# Reading the interface between a minibinder and a putative carboligase

The starting design was a 92-residue helical minibinder. Its target was a putative ATP-grasp superfamily ATP-dependent carboligase from the Terrabacteria group, possibly just one domain of it. All structures and binding outcomes here were computed, and none came from an assay.

Target sequence: MLFRRFDNLMIQEFMDGIEYGADVYIDLLSNEPVSIFIKEKLKMRAGETDKSVSVKDEHLFELITDFVKVAGFKGIIDINVFKVNGEYYISEVNPRFGGGYPYAYECGVNVPEMIIHNILGNENDDLIGRYDEGVYMMKFNEIKVKGTLK

Starting design: MFDFSFDDDDDDEDYWDFLEIYGEANKKKGIDVEDVLEPLSSLIGYVIENGMLEDVLEQLKKIKKKVPEEQKEIIEALKKLLEKLEKEEKKS

Predicted structure:
Amino acid sequence: MLFRRFDNLMIQEFMDGIEYGADVYIDLLSNEPVSIFIKEKLKMRAGETDKSVSVKDEHLFELITDFVKVAGFKGIIDINVFKVNGEYYISEVNPRFGGGYPYAYECGVNVPEMIIHNILGNENDDLIGRYDEGVYMMKFNEIKVKGTLK
Amino acid sequence: MFDFSFDDDDDDEDYWDFLEIYGEANKKKGIDVEDVLEPLSSLIGYVIENGMLEDVLEQLKKIKKKVPEEQKEIIEALKKLLEKLEKEEKKS
């Protein structure tokens, strides 16, 4: 796995690659990742609703596990990953529920429960990969207009 | 519509009550209170943005049946906090 800065040439390669979103929970007691949900973001024709599918990828589970342990994250994080020419690149990490997390919930990933367990002083079990795979998800458009065309 | 007015009311009493109850119950268990703040804030945001309040309250109800009595106070404080958010959400 490689961490790389992105420039204009790398941005073009990422547009041709496969984009993944991951919802990750790092247990507040054990400091280990105990949940990793992965979705592949599907590219669609212009004007169609964004689509994703839940996937399991043992290499990507291992990559994310290694990354979050080295970086020292805790709690819920939202990770974006690109696969370009067989290589994985973590492009964004946000310490919050991602906008796509409700899809993980529908696939069986219950991060709210994991947080509640930790609040109560209890560790969570290892639940990495414990979700429904191959579930297609579509976000119906919620048009968020920030302004007019410039 | 959601009410996000926060000026003089940024000190939500239910939020601070939860933190006090949590801190007292867990001061010997090794979880740093600060480690809970971000996950809790994210959970609140998730609940508001996605209409998940009733699902999370049902989870709390189920968990409450399984835990020792001393942990039930934490659960009730969290329920009270989350229910206040539903009332504020529905004012609009």
């Amino acid at each position: 796995m490689l961490f790389r800065r992105f420039d204009n040439l790398m941005i073009q390669e990422f547009m041709d690659g496969i984009e993944y979103g991951a919802d990750v929970y790092i247990d507040l007691l054990s400091n280990e990742p105990v949940s990793i949900f992965i979705k592949e973001k599907l590219k669609m024709r212009a004007g169609e609703t964004d689509k994703s599918v839940s996937v399991k990828d043992e290499h990507l589970f291992e990559l994310i596990t290694d990354f979050v342990k080295v970086a020292g994250f805790k709690g819920i994080i939202d990770i974006n990953v690109f696969k370009v020419n067989g290589e994985y690149y973590i492009s964004e990490v946000n310490p919050r529920f991602g906008g796509g997390y409700p899809y993980a919930y529908e696939c069986g990933v219950n991060v709210p429960e994991m947080i509640i367990h930790n609040i109560l002083g209890n560790e969570n079990d290892d639940l990495i990969g414990r979700y429904d795979e191959g579930v297609y998800m579509m976000k119906f458009n919620e048009i968020k207009v920030k302004g007019t065309l410039k | 519509m959601f009410d996000f007015s926060f000026d003089d009311d940024d000190d939500d009493e239910d939020y601070w009550d939860f933190l006090e109850i949590y801190g007292e119950a867990n001061k010997k268990k090794g979880i740093d209170v600060e480690d809970v703040l971000e996950p809790l804030s994210s959970l609140i945001g998730y609940v508001i943005e996605n209409g998940m309040l009733e699902d999370v309250l049902e989870q709390l109800k189920k968990i409450k049946k399984k835990v020792p009595e001393e942990q039930k106070e934490i659960i009730e404080a969290l329920k009270k906090l989350l229910e206040k958010l539903e009332k504020e959400e529905k004012k609009s």

The binder sat mainly against a target helix bearing the nonpolar residues P112, I115, I116, I119 and L120. Binder helix 1 met target I119, helix 3 covered I116, and helix 4 gathered around L120. Helix 2 ran across target I115 and P112 toward F97 and Y101. Among the polar contacts, binder D35 formed a salt bridge with target K74, binder Q59 hydrogen-bonded to target N110, and binder N26 and Q71 bonded to the target backbone at I119 and L120, respectively.

Every swap below was made in the binder. Each mutant was built from, and compared with, the best design so far, called the template.

## 1. D35E+M52L

When it came to D35E+M52L, predicted binding got worse. In helix 2, the longer glutamate kept the salt bridge to target K74 but no longer packed against it. In helix 3, leucine rested on target Y105 as methionine had, while binder I63 lost touch with target I116. Either swap could have been responsible.

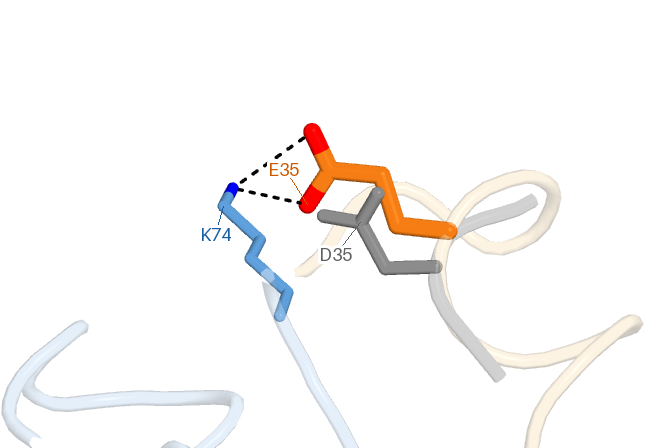
D35E beside target K74, with the old side chain in gray, the new one in orange and the target in blue. Here and below, any dashes link polar atoms that lie close in one sampled model; the discussion ignores those that don't recur across predictions.

## 2. M52L+L60I

The summary for M52L+L60I was a large predicted setback. In the template, these helix 3 residues lay against target Y105 and I116, respectively. The mutant could not be placed reliably on the target, so its contacts were unknown. Isoleucine branches close to the backbone and may have fitted the helix poorly, but its effect was not isolated.

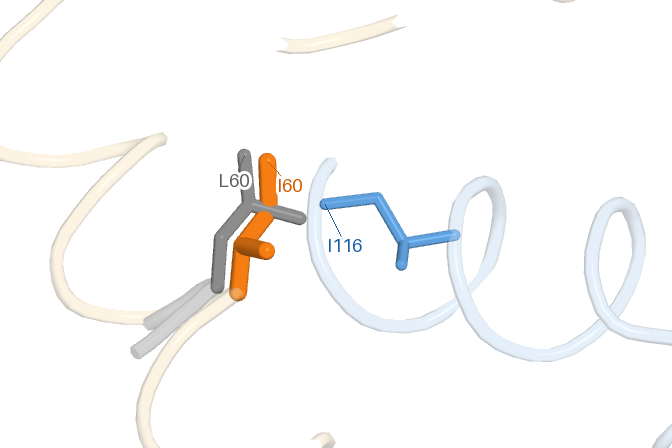
L60I shown with target I116.

## 3. S42G+Q59L

Mutant S42G+Q59L behaved as an improved binder in the prediction and became the template. Position 59 in helix 3 traded a hydrogen bond to target N110 for packing against P112, E113 and I116, suggesting that this largely nonpolar patch suited leucine. Glycine in helix 2 gave up most of serine's contact with target F97, and its contribution remained unclear. At target I119, binder Y22 gained a backbone hydrogen bond and binder F18 lost contact.

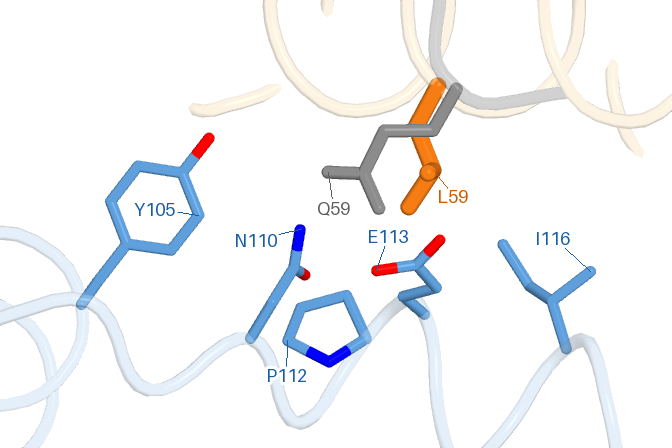
Q59L among target Y105, N110, P112, E113 and I116.

## 4. Y22N+L78F

The bottom line on Y22N+L78F was poorer predicted binding. Tyrosine in helix 1 had both packed against target I119 and bonded to its backbone, whereas the shorter asparagine hardly reached it. Phenylalanine in helix 4 made fuller contact with target I116 than leucine had, and binder L40 met target I119, but these gains apparently did not compensate.

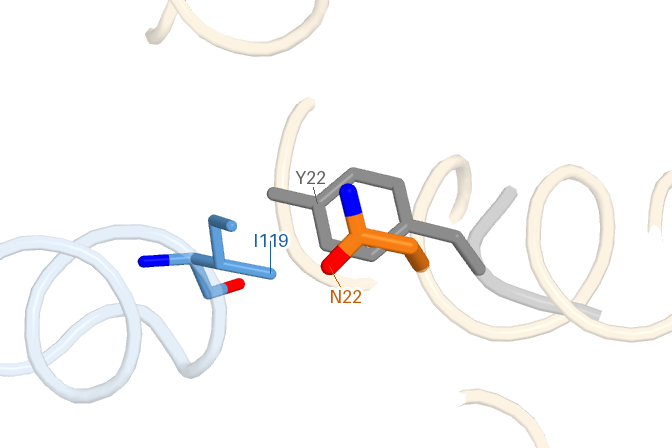
Y22N next to target I119.

## 5. Y22F+L78Y

With Y22F+L78Y, modelled binding got much worse. Phenylalanine kept a ring against target I119 but lacked the hydroxyl for the backbone bond. Binder L78 had grazed target I116, while tyrosine found no steady partner on the target and may have crowded the binder's own helices. Renewed contacts from binder N26 and D35 to target I119 and K74 did not rescue the pair.

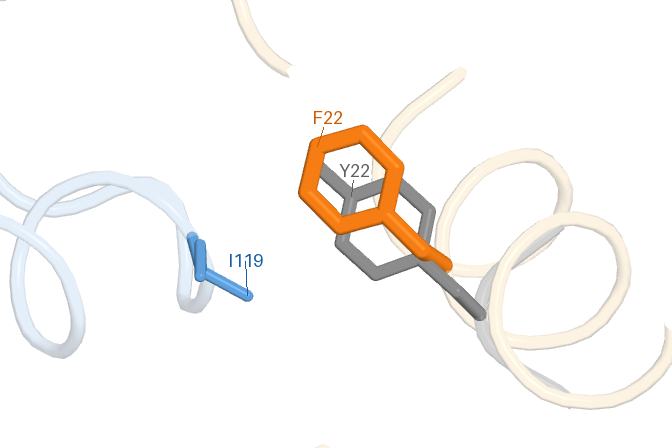
Y22F next to target I119.

## 6. N26F

In summary, N26F was a predicted improvement, and it joined the template. By this stage the helix 1 asparagine only brushed target I119 and L120. Phenylalanine packed against I119, plausibly covering that nonpolar side chain better. Binder Y22 lost its hold on the same residue, while binder K29 reached target G121 and binder D35 regained its packing and salt bridge with target K74.

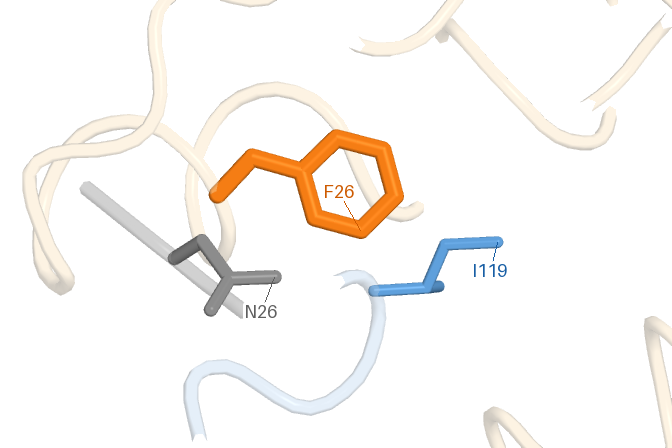
N26F at target I119, with the old binder laid onto the new pose.

## 7. E34D

Mutant E34D was computed to bind about as well as the template and was not kept. Neither acid made a lasting target contact from this helix 2 position. Shortening the side chain while preserving its charge probably changed little at the interface.

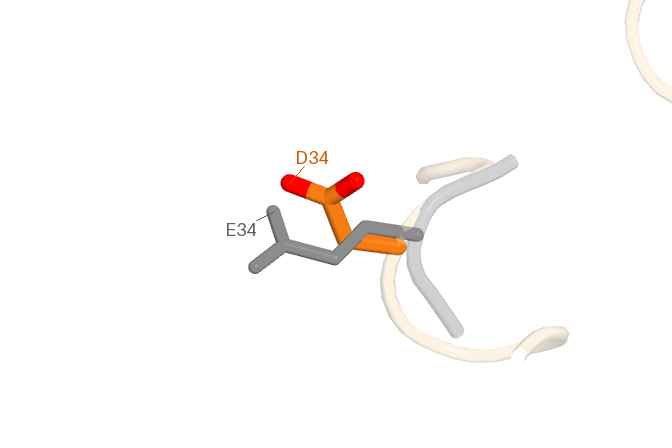
E34D, with no target residue close enough to be drawn.

## 8. D35E+N50S

For D35E+N50S, the bottom line was much poorer predicted binding. Glutamate preserved both the packing and the salt bridge with target K74. Farther along helix 2, serine lost only asparagine's faint contact with target P102. These small differences did not explain so large a drop.

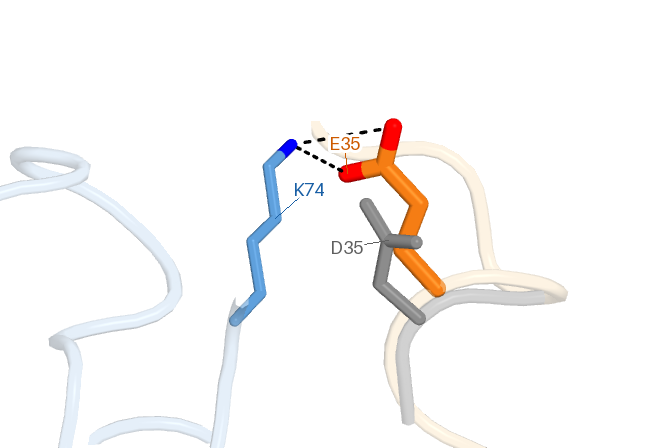
D35E shown with target K74.

## 9. N50Q+L78F

As for N50Q+L78F, expected binding got far worse. Glutamine skimmed target P102, as asparagine had, and also K144, while phenylalanine only grazed target I116 and I119. Binder Y22, F26 and V36 even gained packing, so the contacts gave no clear cause. Every mutant with a ring at binder position 78 had fared worse, hinting at crowding, although each carried a second swap.

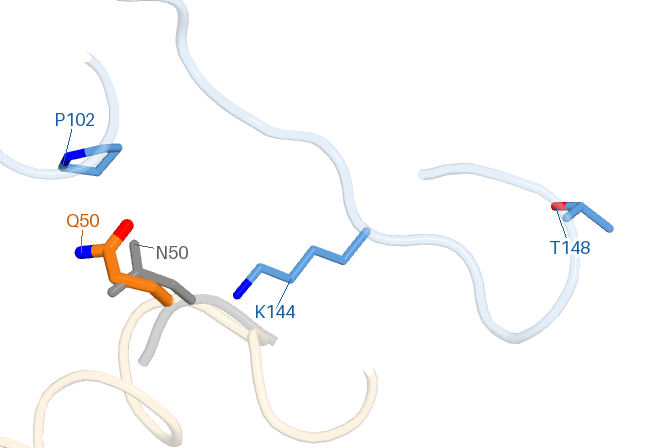
N50Q with target P102, K144 and T148.

## 10. Y46M

Y46M amounted to a predicted improvement and was carried forward. Tyrosine in helix 2 had touched target F97, Y101 and P112, and methionine kept the aromatic partners while releasing the proline. Binder N50 now settled against target P102, and binder D55 against target Y105. A slimmer, flexible side chain may have let the neighboring surfaces close together.

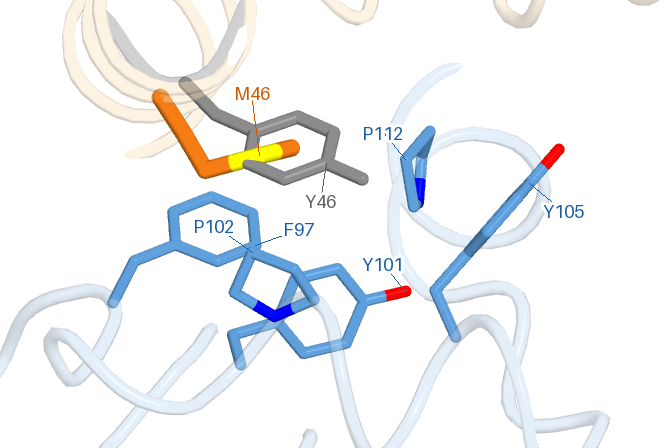
Y46M among target F97, Y101, P102, Y105 and P112.

## 11. L43M+M46F

Mutant L43M+M46F behaved as a compromised binder in the model. In helix 2, M43 kept leucine's contacts with target P112 and I115 and added I116. Binder F46 stayed on target Y101 but exchanged F97 for P102. Binder N50 and L59 lost target P102 and P112, respectively, consistent with a rigid ring at position 46 hindering its neighbors, though neither swap was isolated.

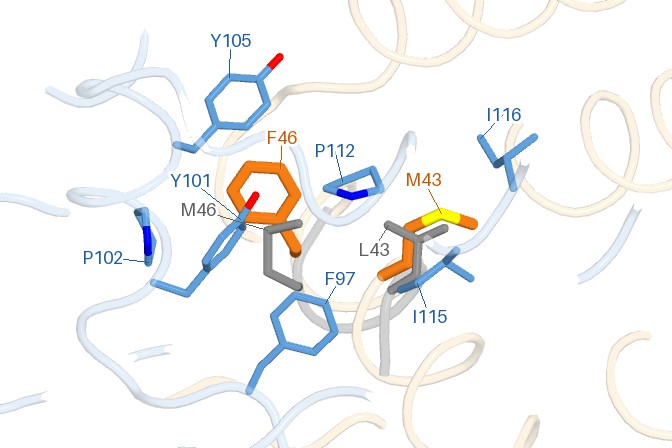
L43M+M46F with target F97, Y101, P102, Y105, P112, I115 and I116.

## 12. L59Q+Q71I

L59Q+Q71I came down to much poorer predicted binding. Glutamine at position 59 recovered its hydrogen bond to target N110 but surrendered the packing on P112, E113 and I116. Isoleucine in helix 4 still lay against target L120, but its side chain could not bond to the backbone there. Both losses may have mattered, and a new contact between binder L40 and target I119 did not offset them.

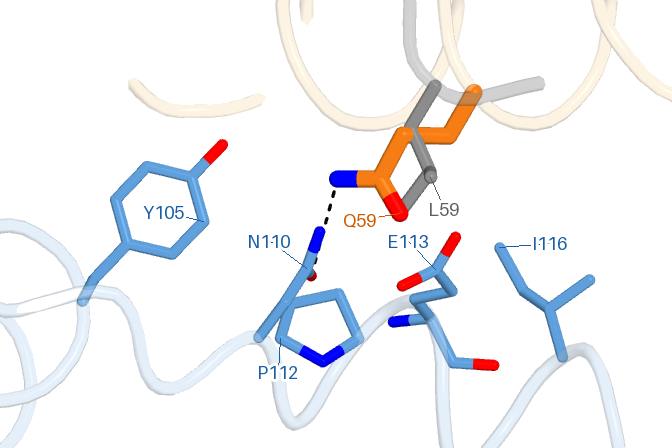
L59Q among target Y105, N110, P112, E113 and I116.

## 13. P39A+L43M

When it came to P39A+L43M, predicted binding got better, and both swaps entered the template. Alanine kept proline's contact with target I115 but left L28, while methionine added target F97 to P112 and I115. Binder A25 gained target L120, and binder I31 gained target L28 and N118.

Proline lacks the backbone hydrogen used in helical bonding, so its removal may have relaxed helix 2. L43M had also appeared in a losing pair, so either its value depended on its neighbors or alanine supplied the gain.

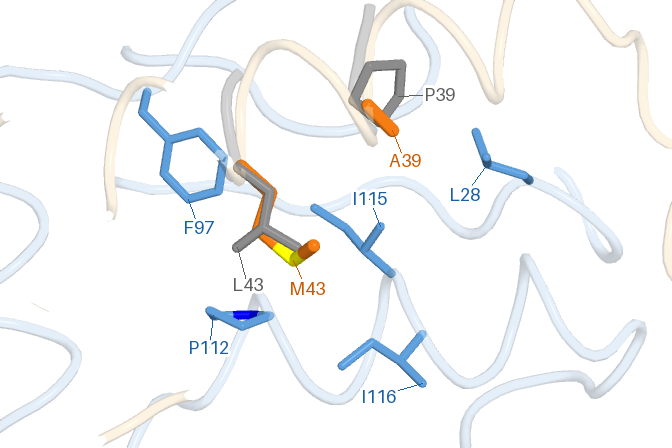
P39A+L43M with target L28, F97, P112, I115 and I116.

## 14. L40Y

The summary for L40Y was a predicted setback. Tyrosine in helix 2 rested on target I119 just as leucine had, but helix 1 lost contacts. Binder F18 left target I119, binder A25 left target L120, and binder K29 lost its hydrogen bond to the backbone of target G121. The bulkier ring may have nudged that helix aside.

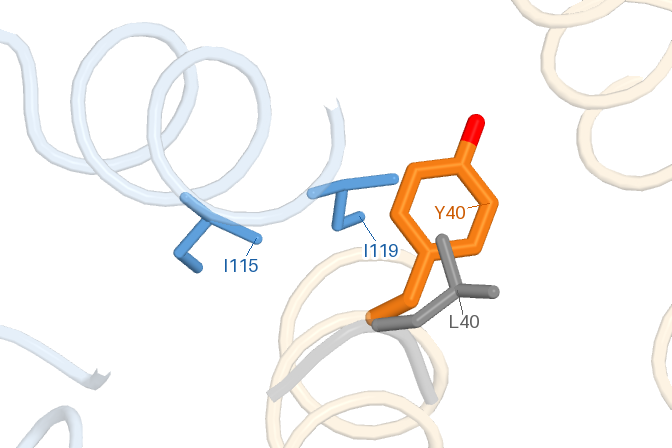
L40Y beside target I115 and I119.

## 15. V67W

Mutant V67W was modelled as a severely compromised binder. The loop valine had made only glancing contact with target L120, whereas tryptophan packed against target H117 and N122. Binder M43 also gained target I116. However, binder A25 and I31 lost target L120 and L28, and the bond from binder K29 to target G121 disappeared. Accommodating the large ring seemed to cost more than its contacts returned.

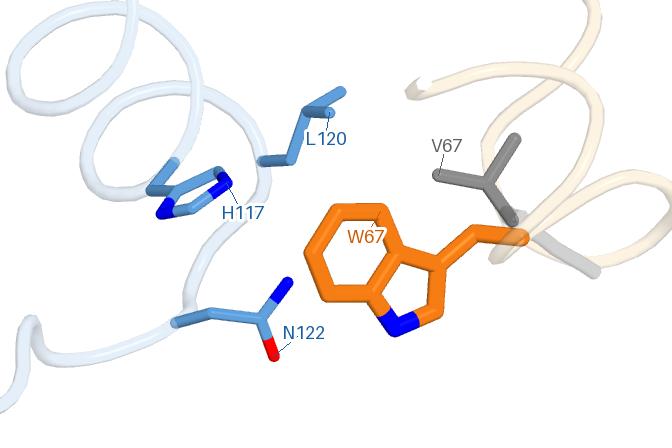
V67W with target H117, L120 and N122.

## 16. F26M

The bottom line on F26M was poorer computed binding. Methionine lay against target L120 instead of I119. Binder Y22 resumed its packing and backbone bond at target I119, but binder F18 and A25 lost their packing and binder K29 its hydrogen bond. Phenylalanine had outperformed both asparagine and methionine here, suggesting that ring shape mattered as well as nonpolar character.

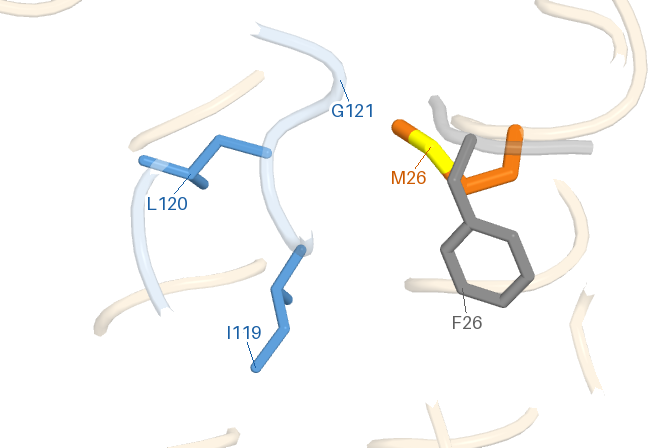
F26M with target I119, L120 and G121, and the old binder laid onto the new pose.

## The best design and what the target favored

The best design was mutant 13, carrying N26F+P39A+S42G+L43M+Y46M+Q59L relative to the start. It was predicted to bind far better than the starting design, and its interface was modelled with confidence.

Final design: MFDFSFDDDDDDEDYWDFLEIYGEAFKKKGIDVEDVLEALSGMIGMVIENGMLEDVLELLKKIKKKVPEEQKEIIEALKKLLEKLEKEEKKS

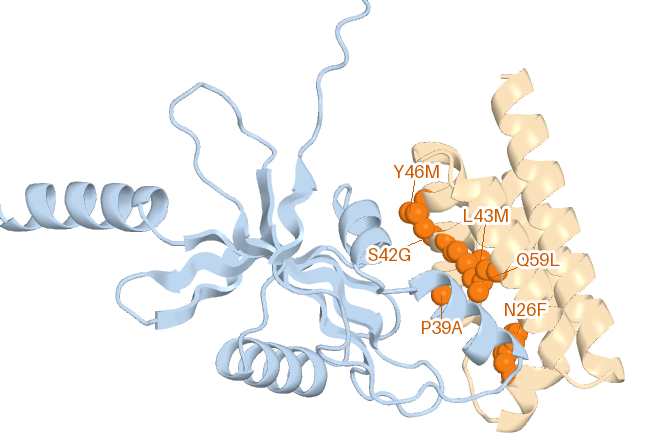
The whole final complex, with the target in pale blue, the binder in pale orange and the side chains that differ from the start as orange spheres.

The predictions favored close nonpolar coverage of the target helix from P112 to L120. Binder F18, F26, V36 and L40 surrounded target I119, with phenylalanine the best residue tried at position 26. Aliphatic binder residues L59, L60, I63 and L78 covered target I116, while binder A25, I74 and I75 met target L120. Against target F97 and Y101, flexible methionine was preferred to tyrosine at binder position 46. The binder's small A39 and G42, flexible M43 and nonpolar L59 were supported only by paired swaps.

The favored design also held polar anchors, with binder D35 bridging to target K74 and binder K29 and Q71 bonding to the target backbone at G121 and L120.

The predictions argued against bulky rings at binder positions 40 and 67. Less directly, because the swaps came in pairs, they disfavored rings at position 78, D35E, M52L, and the replacements tried for binder Y22, N50, L60 and Q71. Overall, they favored side chains that fitted their own patch while letting the rest of the binder stay seated, and an added contact alone was no assurance of a gain.